# Reading a minibinder interface on a Sel1 repeat protein

The target is a Sel1 repeat family protein from Alphaproteobacteria, possibly a single domain of it. The site spans helical surfaces and neighboring loops, and an 85-residue minibinder approaches it with two helices.

Target sequence: MIDSSAYIDALAEAQSTTREDARVISLLEQACEEGDDRATYALAQCSRYGSFGYPLDTQKAHNLTKTLENSNIAEAIFNLARDYDIGHCVRADPKKAFALYMSAALLGDAESCAQVAQYFNRGEIVPLNRKIAKAWKARSKCDEKLIAPPYRRWLS

Starting binder: METNSDSSRFKIIFERLIKFYEEIAEENGDKITEYDAEQARNIVKYLKDNGMDYDTMKDALKELKEENSENGILFYAFDKSFKDL

Co-folded model of the target and the binder:
């Protein structure tokens, strides 16, 4: 895992009241080039919303997020799962969406826990199981150590 | 030069899956059922079929079995998922 100091500097600049948008993007691009997965996710989100003057491009956001499929960035895996669940930028694939939601949930993403619960409530892809669904729903509301250690979110 | 630690990520995933089923059994005053073990097996199969590295998953499961012998029914179900190829 690469821990770029440029990512930390980008985060500090983005939260400054005197921030320069170009500097935020430049630092994120540097950190991404250095292989920091957090920076790749931050750039994906900047592409998704047009943040800090970065060009709005939802296809690029999806493509960057896809490169994080096997990372430990649980929120990115959740976003990718959602793209496969609803067919956004990719053909809908609920089997792949469930696998990604489950990975993200087990890595500690609360929203993914809620989505896994819905799969067990509907009986899609997995057999209907309301007891298991209730357990996953409860975990979607939990901040405890039962979820993977907190990963710092990009400007959540 | 050997630097791969991705097996630790999959070990975390399996530990969390096992813990999840143990907690449900405790909440209900029950032991893990064969039905619950089969559902856990299907989850592992979905993870394997959707791009998780087969050998890394197998290595992580082996490490967990060596560290925790109390969950035989879940570990048996997990092994079965790898034998269905």

All structures here are predictions, and every binding outcome is computed from them rather than measured. Each mutant is built on and compared with the baseline, the best design so far. Substitutions are always in the binder, and the residues they contact belong to the target.

## The two helices and the adjoining loop

Mutant 1 combines p.Arg16Thr and p.Asn50Arg. Arg16, in helix 1, rests on the target's Leu106 and Ile147, while the loop residue Asn50 lies against Lys96 and Ala99. The pair is predicted to be very harmful, and the model cannot place the binder reliably. Arginine near the target's lysine may be repelled, and threonine is a poor helix former, but either could be responsible.

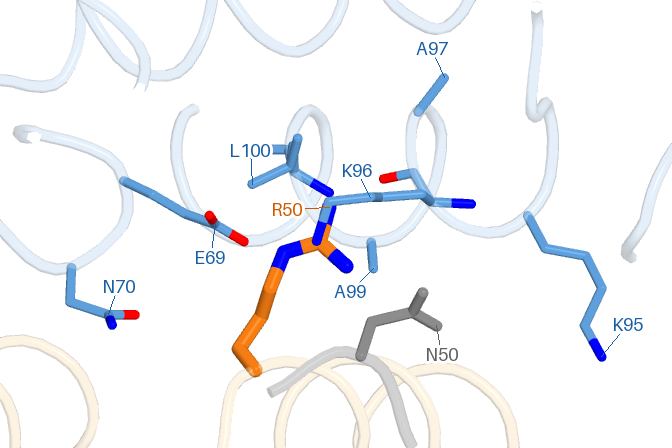
p.Asn50Arg, overlaid on the earlier pose near target Lys96 and Ala99, with the old side chain gray, the new one orange and target residues blue. These views use one predicted model apiece and draw its polar contacts as dashes; the text goes by what most predictions agree on, which may be fewer bonds.

Mutant 2 carries p.Ile13Met and p.Tyr35Ser. Ile13 contacts the target's Leu106 and Leu107; Tyr35, in helix 2, only grazes Pro127 and Asn129. This is a better predicted binder and becomes the baseline. Met13 keeps both leucines and reaches Ser103, Ser35 makes no lasting contact, and binder Arg9 loses its hydrogen bond to the Ser71 backbone. Flexible methionine may fit the patch better, although removing the tyrosine could also contribute.

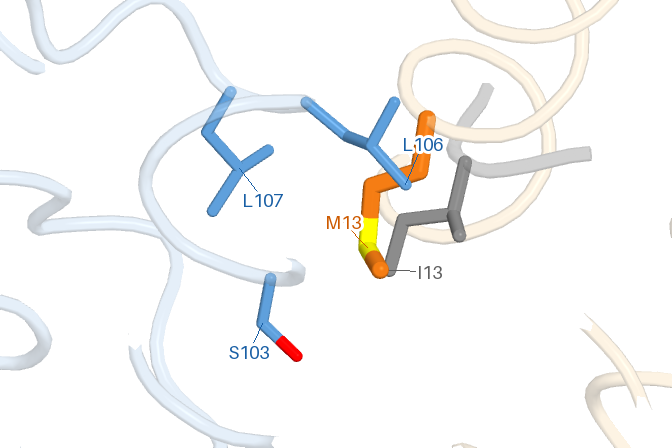
p.Ile13Met beside target Ser103, Leu106 and Leu107.

Mutant 3 introduces p.Asp6Glu, p.Phe20Leu and p.Leu47Val. Asp6 brushes the target's Asn70, Phe20 sits against Ile132, Ala135, Trp136 and Arg139, and Leu47 covers Ala99 and Met102. The calculation strongly disfavors the set and finds no dependable pose. Shrinking two hydrophobic side chains together plausibly leaves both patches underfilled.

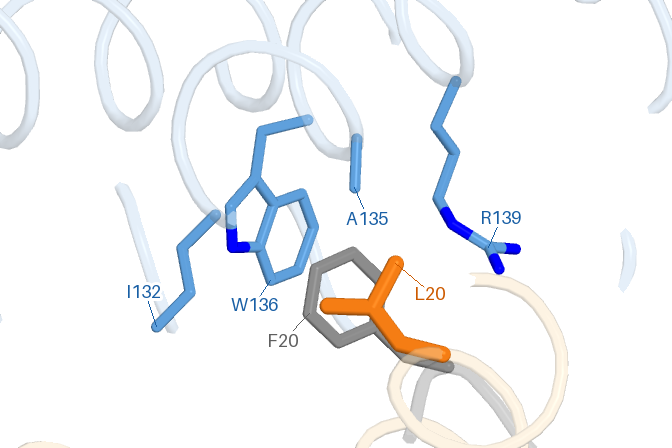
p.Phe20Leu with target Ile132, Ala135, Trp136 and Arg139.

Mutant 4 has p.Arg9Leu, p.Tyr46Phe and p.Leu47Arg. Arg9 hydrogen-bonds to the target's Asn70 backbone and touches Asn72 and Leu107. Tyr46 meets Lys95, Phe98 and Ile125, and Leu47 meets Ala99 and Met102. By the model, this mutant is much less likely to bind. Leu9 stays against the loop without the hydrogen bond, Phe46 exchanges Lys95 for Val126, and Arg47 trades its packing for a hydrogen bond to Ser103. That bond probably repays little of the cost of putting charge on a nonpolar patch.

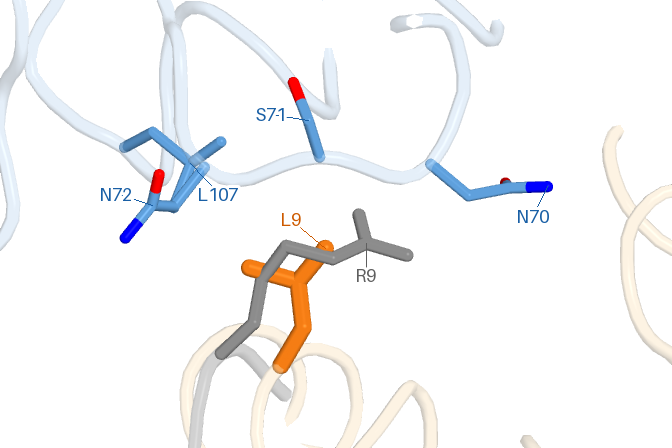
p.Arg9Leu near target Asn70, Ser71, Asn72 and Leu107.

## Around the target's Met102 and Leu106

Mutant 5 pairs p.Arg16Asn with p.Ile43Thr. In this baseline, Arg16 touches the target's Leu106 and Leu146, and Ile43 touches Met102. The result is predicted to be neutral, so the baseline stays. Asn16 still contacts Leu106 and hydrogen-bonds to its backbone, while Thr43 keeps Met102. Preserving these contacts may explain why smaller, polar residues are tolerated.

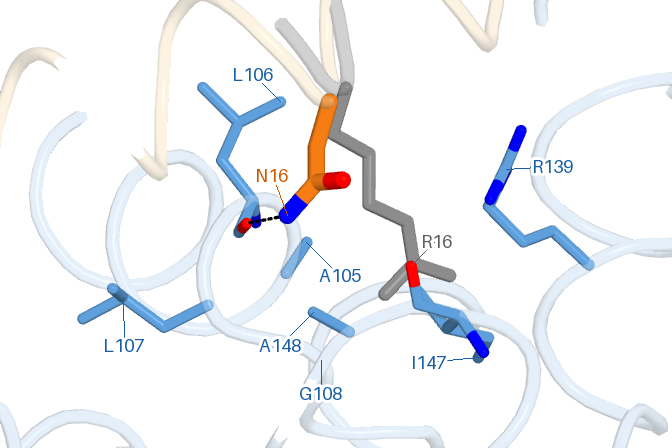
p.Arg16Asn near target Leu106, Leu107 and Gly108.

Mutant 6 brings together p.Met13Glu, p.Phe20Tyr and p.Leu47Tyr. The old residues occupy the target's Leu106, Trp136 and Met102 patches, respectively. The combination is predicted to be highly deleterious, with no trustworthy placement. Glutamate against leucines would be costly to strip of water, and the tyrosines add bulk and hydroxyls that may not fit. Their separate effects are unknown.

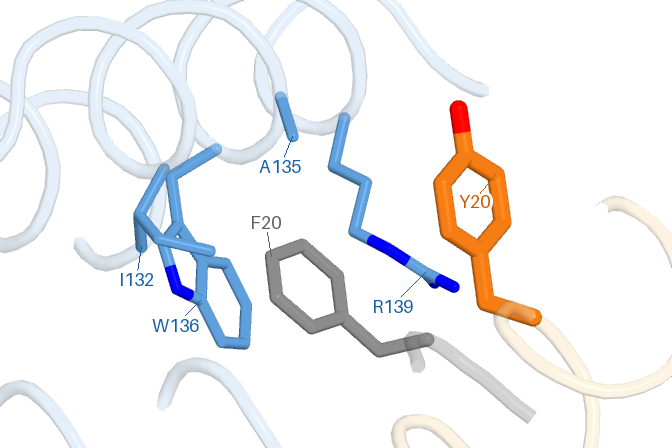
p.Phe20Tyr, overlaid on the earlier pose beside target Ile132, Ala135, Trp136 and Arg139.

Mutant 7 applies p.Met13Thr and p.Arg16Pro to two residues that share the target's Leu106. It is a far poorer predicted binder, and its position on the target is unresolved. Proline lacks the backbone NH that a helix needs and probably distorts helix 1, while threonine offers the leucines less surface than methionine.

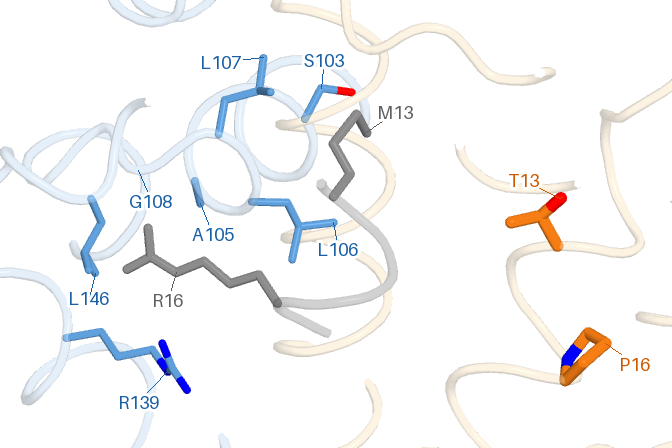
p.Arg16Pro and p.Met13Thr, overlaid on the earlier pose near target Ser103, Leu106 and Leu107.

## The charged rim and the flanking loops

In mutant 8, the substitutions are p.Glu23Lys and p.Asp36Ala. Glu23 forms a salt bridge with the target's Arg139, and Asp36 forms one with Lys131. The model rates binding as far less likely and settles on no pose. Both acids are gone, and a lysine would now face an arginine, so lost charge complementarity is the likely cause.

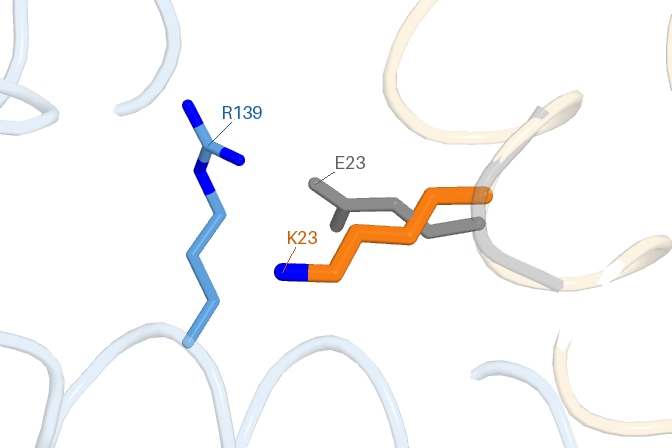
p.Glu23Lys opposite target Arg139.

Mutant 9 contains p.Arg9Glu and p.Tyr46Trp. Arg9 engages the target's Asn70 backbone, and Tyr46 lies on Lys95, Phe98 and Ile125. These changes are strongly disfavored by the calculation, which yields no credible complex. Glutamate cannot replace arginine as a hydrogen-bond donor, and tryptophan may be too large for its space.

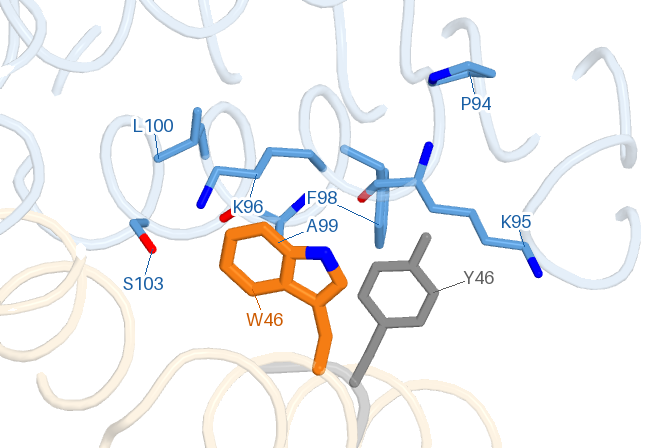
p.Tyr46Trp, overlaid on the earlier pose near target Lys95, Phe98 and Ala99.

Mutant 10 combines p.Glu26Lys, p.Asn42Ile and p.Tyr46Val. Neither Glu26 nor Asn42 has a stable partner, whereas Tyr46 contacts the target's Lys95, Phe98 and Ile125. The set is predicted to be beneficial and is carried forward as the baseline. Lys26 remains free, Ile42 reaches Pro127, and Val46 meets Phe98, Ala99 and Ile125. Binder Ile43 also gains Phe120, and binder Asn50 gains Lys95 and a backbone hydrogen bond to Lys96. A compact residue at 46 may let helix 2 settle closer, though no mutant tests this alone.

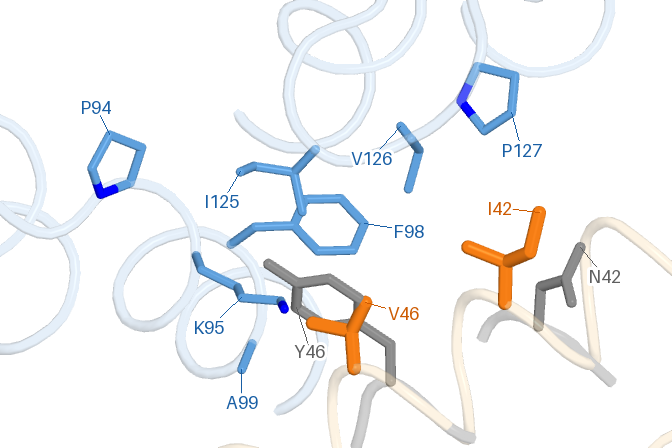
p.Tyr46Val and p.Asn42Ile near target Phe98, Ala99, Ile125 and Pro127.

## Helix 1 and the periphery

Mutant 11 carries p.Arg16Asn, p.Phe20Val and p.Asp36Glu. Arg16 now hydrogen-bonds to the backbone of target Leu106 and Leu107, Phe20 fills the Trp136 patch, and Asp36 has no regular partner. This is a poorer predicted binder. Asn16 bonds to Leu106 and Arg139, Glu36 skims Ile132, and Val20 loses Ile132 and Ala135. The binder shifts, breaking its Glu23 salt bridge and Ile42 contact. Valine may be too small to hold helix 1 in place.

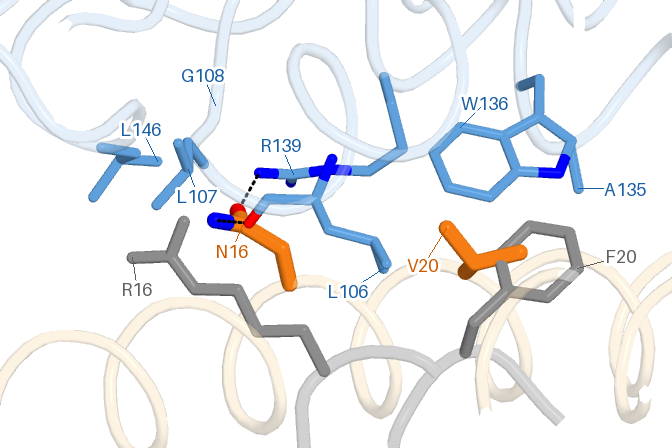
p.Arg16Asn and p.Phe20Val near target Leu106, Trp136 and Arg139.

Mutant 12 introduces p.Lys19Ala, p.Asp36Glu and p.Arg41Lys. Lys19 just reaches the target's Arg139, and the other two have no consistent contacts. Together they are predicted to be very harmful. Glu36 gains a salt bridge with Lys131, while Ala19 and Lys41 alter little locally. Elsewhere, binder Arg9 loses a hydrogen bond to Asn70, Ile24 leaves Ala135, and Val46 leaves Ile125. The local contacts do not explain so large a drop.

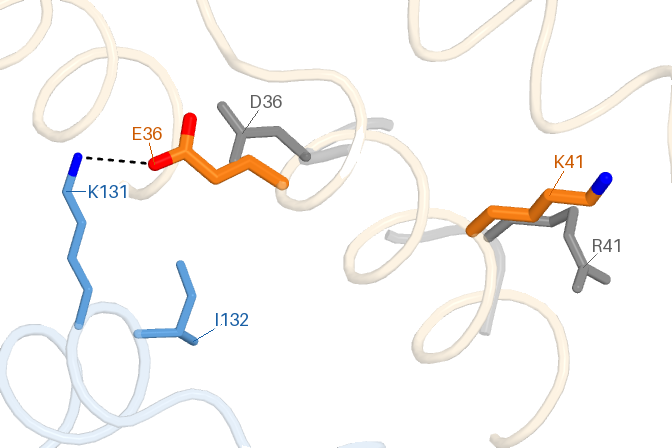
p.Asp36Glu and p.Arg41Lys, with target Lys131 and Ile132.

Mutant 13 uses only p.Arg16Asn and p.Phe20Val, replacing residues that contact the target's Leu106 and Trp136 patches. It is less likely to bind, by the model. Val20 again keeps just Trp136 and Arg139, the pose moves, and binder Lys19 approaches the like-charged Arg139 as the salt bridge disappears. The decline in mutant 11 therefore does not require Glu36. Since Asn16 is tolerated in mutant 5, albeit on an earlier baseline, Val20 is the stronger suspect.

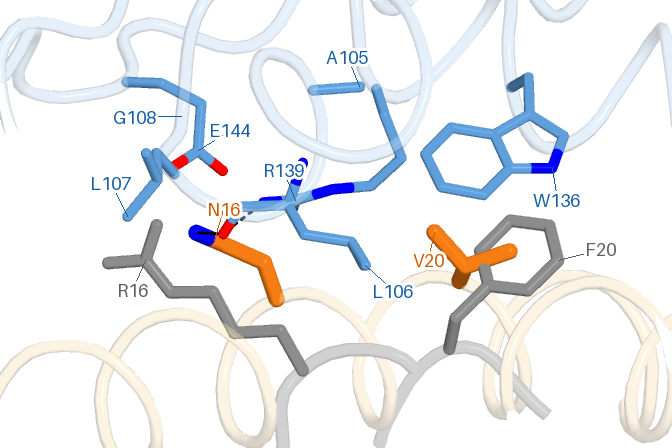
p.Arg16Asn and p.Phe20Val beside target Leu106, Gly108, Trp136 and Arg139.

Mutant 14 has p.Thr3Leu, p.Asn4Pro and p.Lys48His, all at positions without persistent target contacts. The predicted effect is strongly deleterious. Leu3 meets the target's Met1, Pro4 grazes Met1 and Asn72, and His48 stays free. Binder Arg9 and Asn50 lose hydrogen bonds, and Val46 loses Ile125. Proline might disturb the start of helix 1, but the cause is unclear.

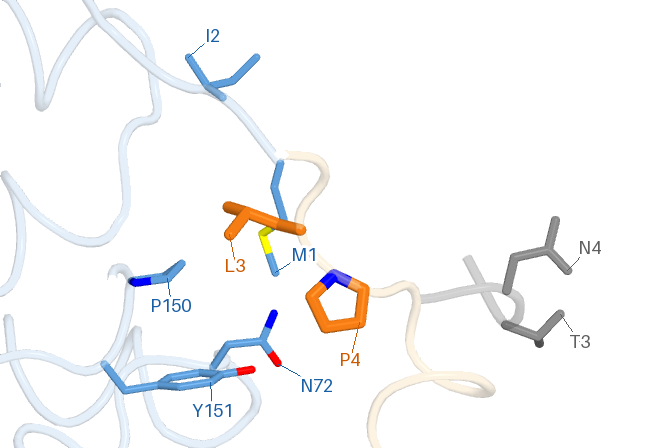
p.Thr3Leu and p.Asn4Pro near target Met1 and Asn72, with the old binder overlaid on the new pose.

Mutant 15 joins p.Phe20Val, p.Glu23Asp and p.Gln39Ala. Phe20 occupies the target's Trp136 patch, Glu23 pairs with Arg139, and Gln39 touches Phe120. The calculation disfavors this combination. Ala39 keeps Phe120, but Val20 loses Ile132 and Ala135, Asp23 finds no lasting partner, and the binder shifts. Aspartate may be too short, although the bridge also breaks in the Val20 mutants that retain glutamate.

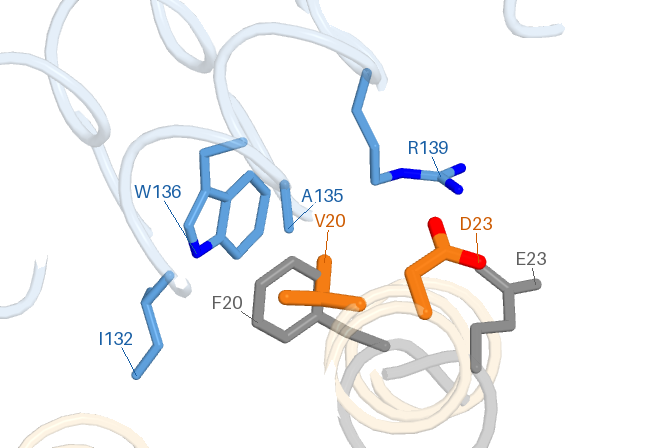
p.Phe20Val and p.Glu23Asp with target Ile132, Ala135, Trp136 and Arg139.

## What the target wants

The best design is mutant 10, a far better predicted binder than the start, with a confidently modelled interface. It carries p.Ile13Met, p.Glu26Lys, p.Tyr35Ser, p.Asn42Ile and p.Tyr46Val.

Final binder: METNSDSSRFKIMFERLIKFYEEIAKENGDKITESDAEQARIIVKVLKDNGMDYDTMKDALKELKEENSENGILFYAFDKSFKDL

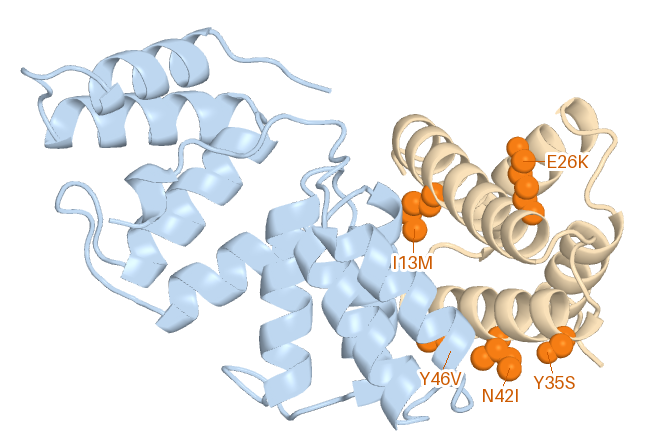
The final complex, with the target pale blue, the binder pale orange and substituted side chains as orange spheres.

On binder helix 1, the predictions favor nonpolar Met13 and Leu17 against the target's Leu106 patch, Phe20 beside Trp136, and Ile24 on Ala135. Polar contacts frame this core: Arg9 donates hydrogen bonds to Asn70, Arg16 bonds to the Leu106 and Leu107 backbone (asparagine can be tolerated here), and Glu23 pairs with Arg139.

On helix 2, they favor aliphatic residues: Ile42 at the target's Pro127, compact Val46 against Phe98 and Ile125, and Leu47 over Ala99 and Met102. Ile43 also contacts Met102, with threonine tolerated, and neutral Asn50 meets Lys95 and Lys96.

Because the substitutions come in groups, individual preferences remain inferences. The predictions argue against shrinking Phe20, placing charge on the nonpolar patches, reversing the charge at 9 or 23, and putting proline in helix 1.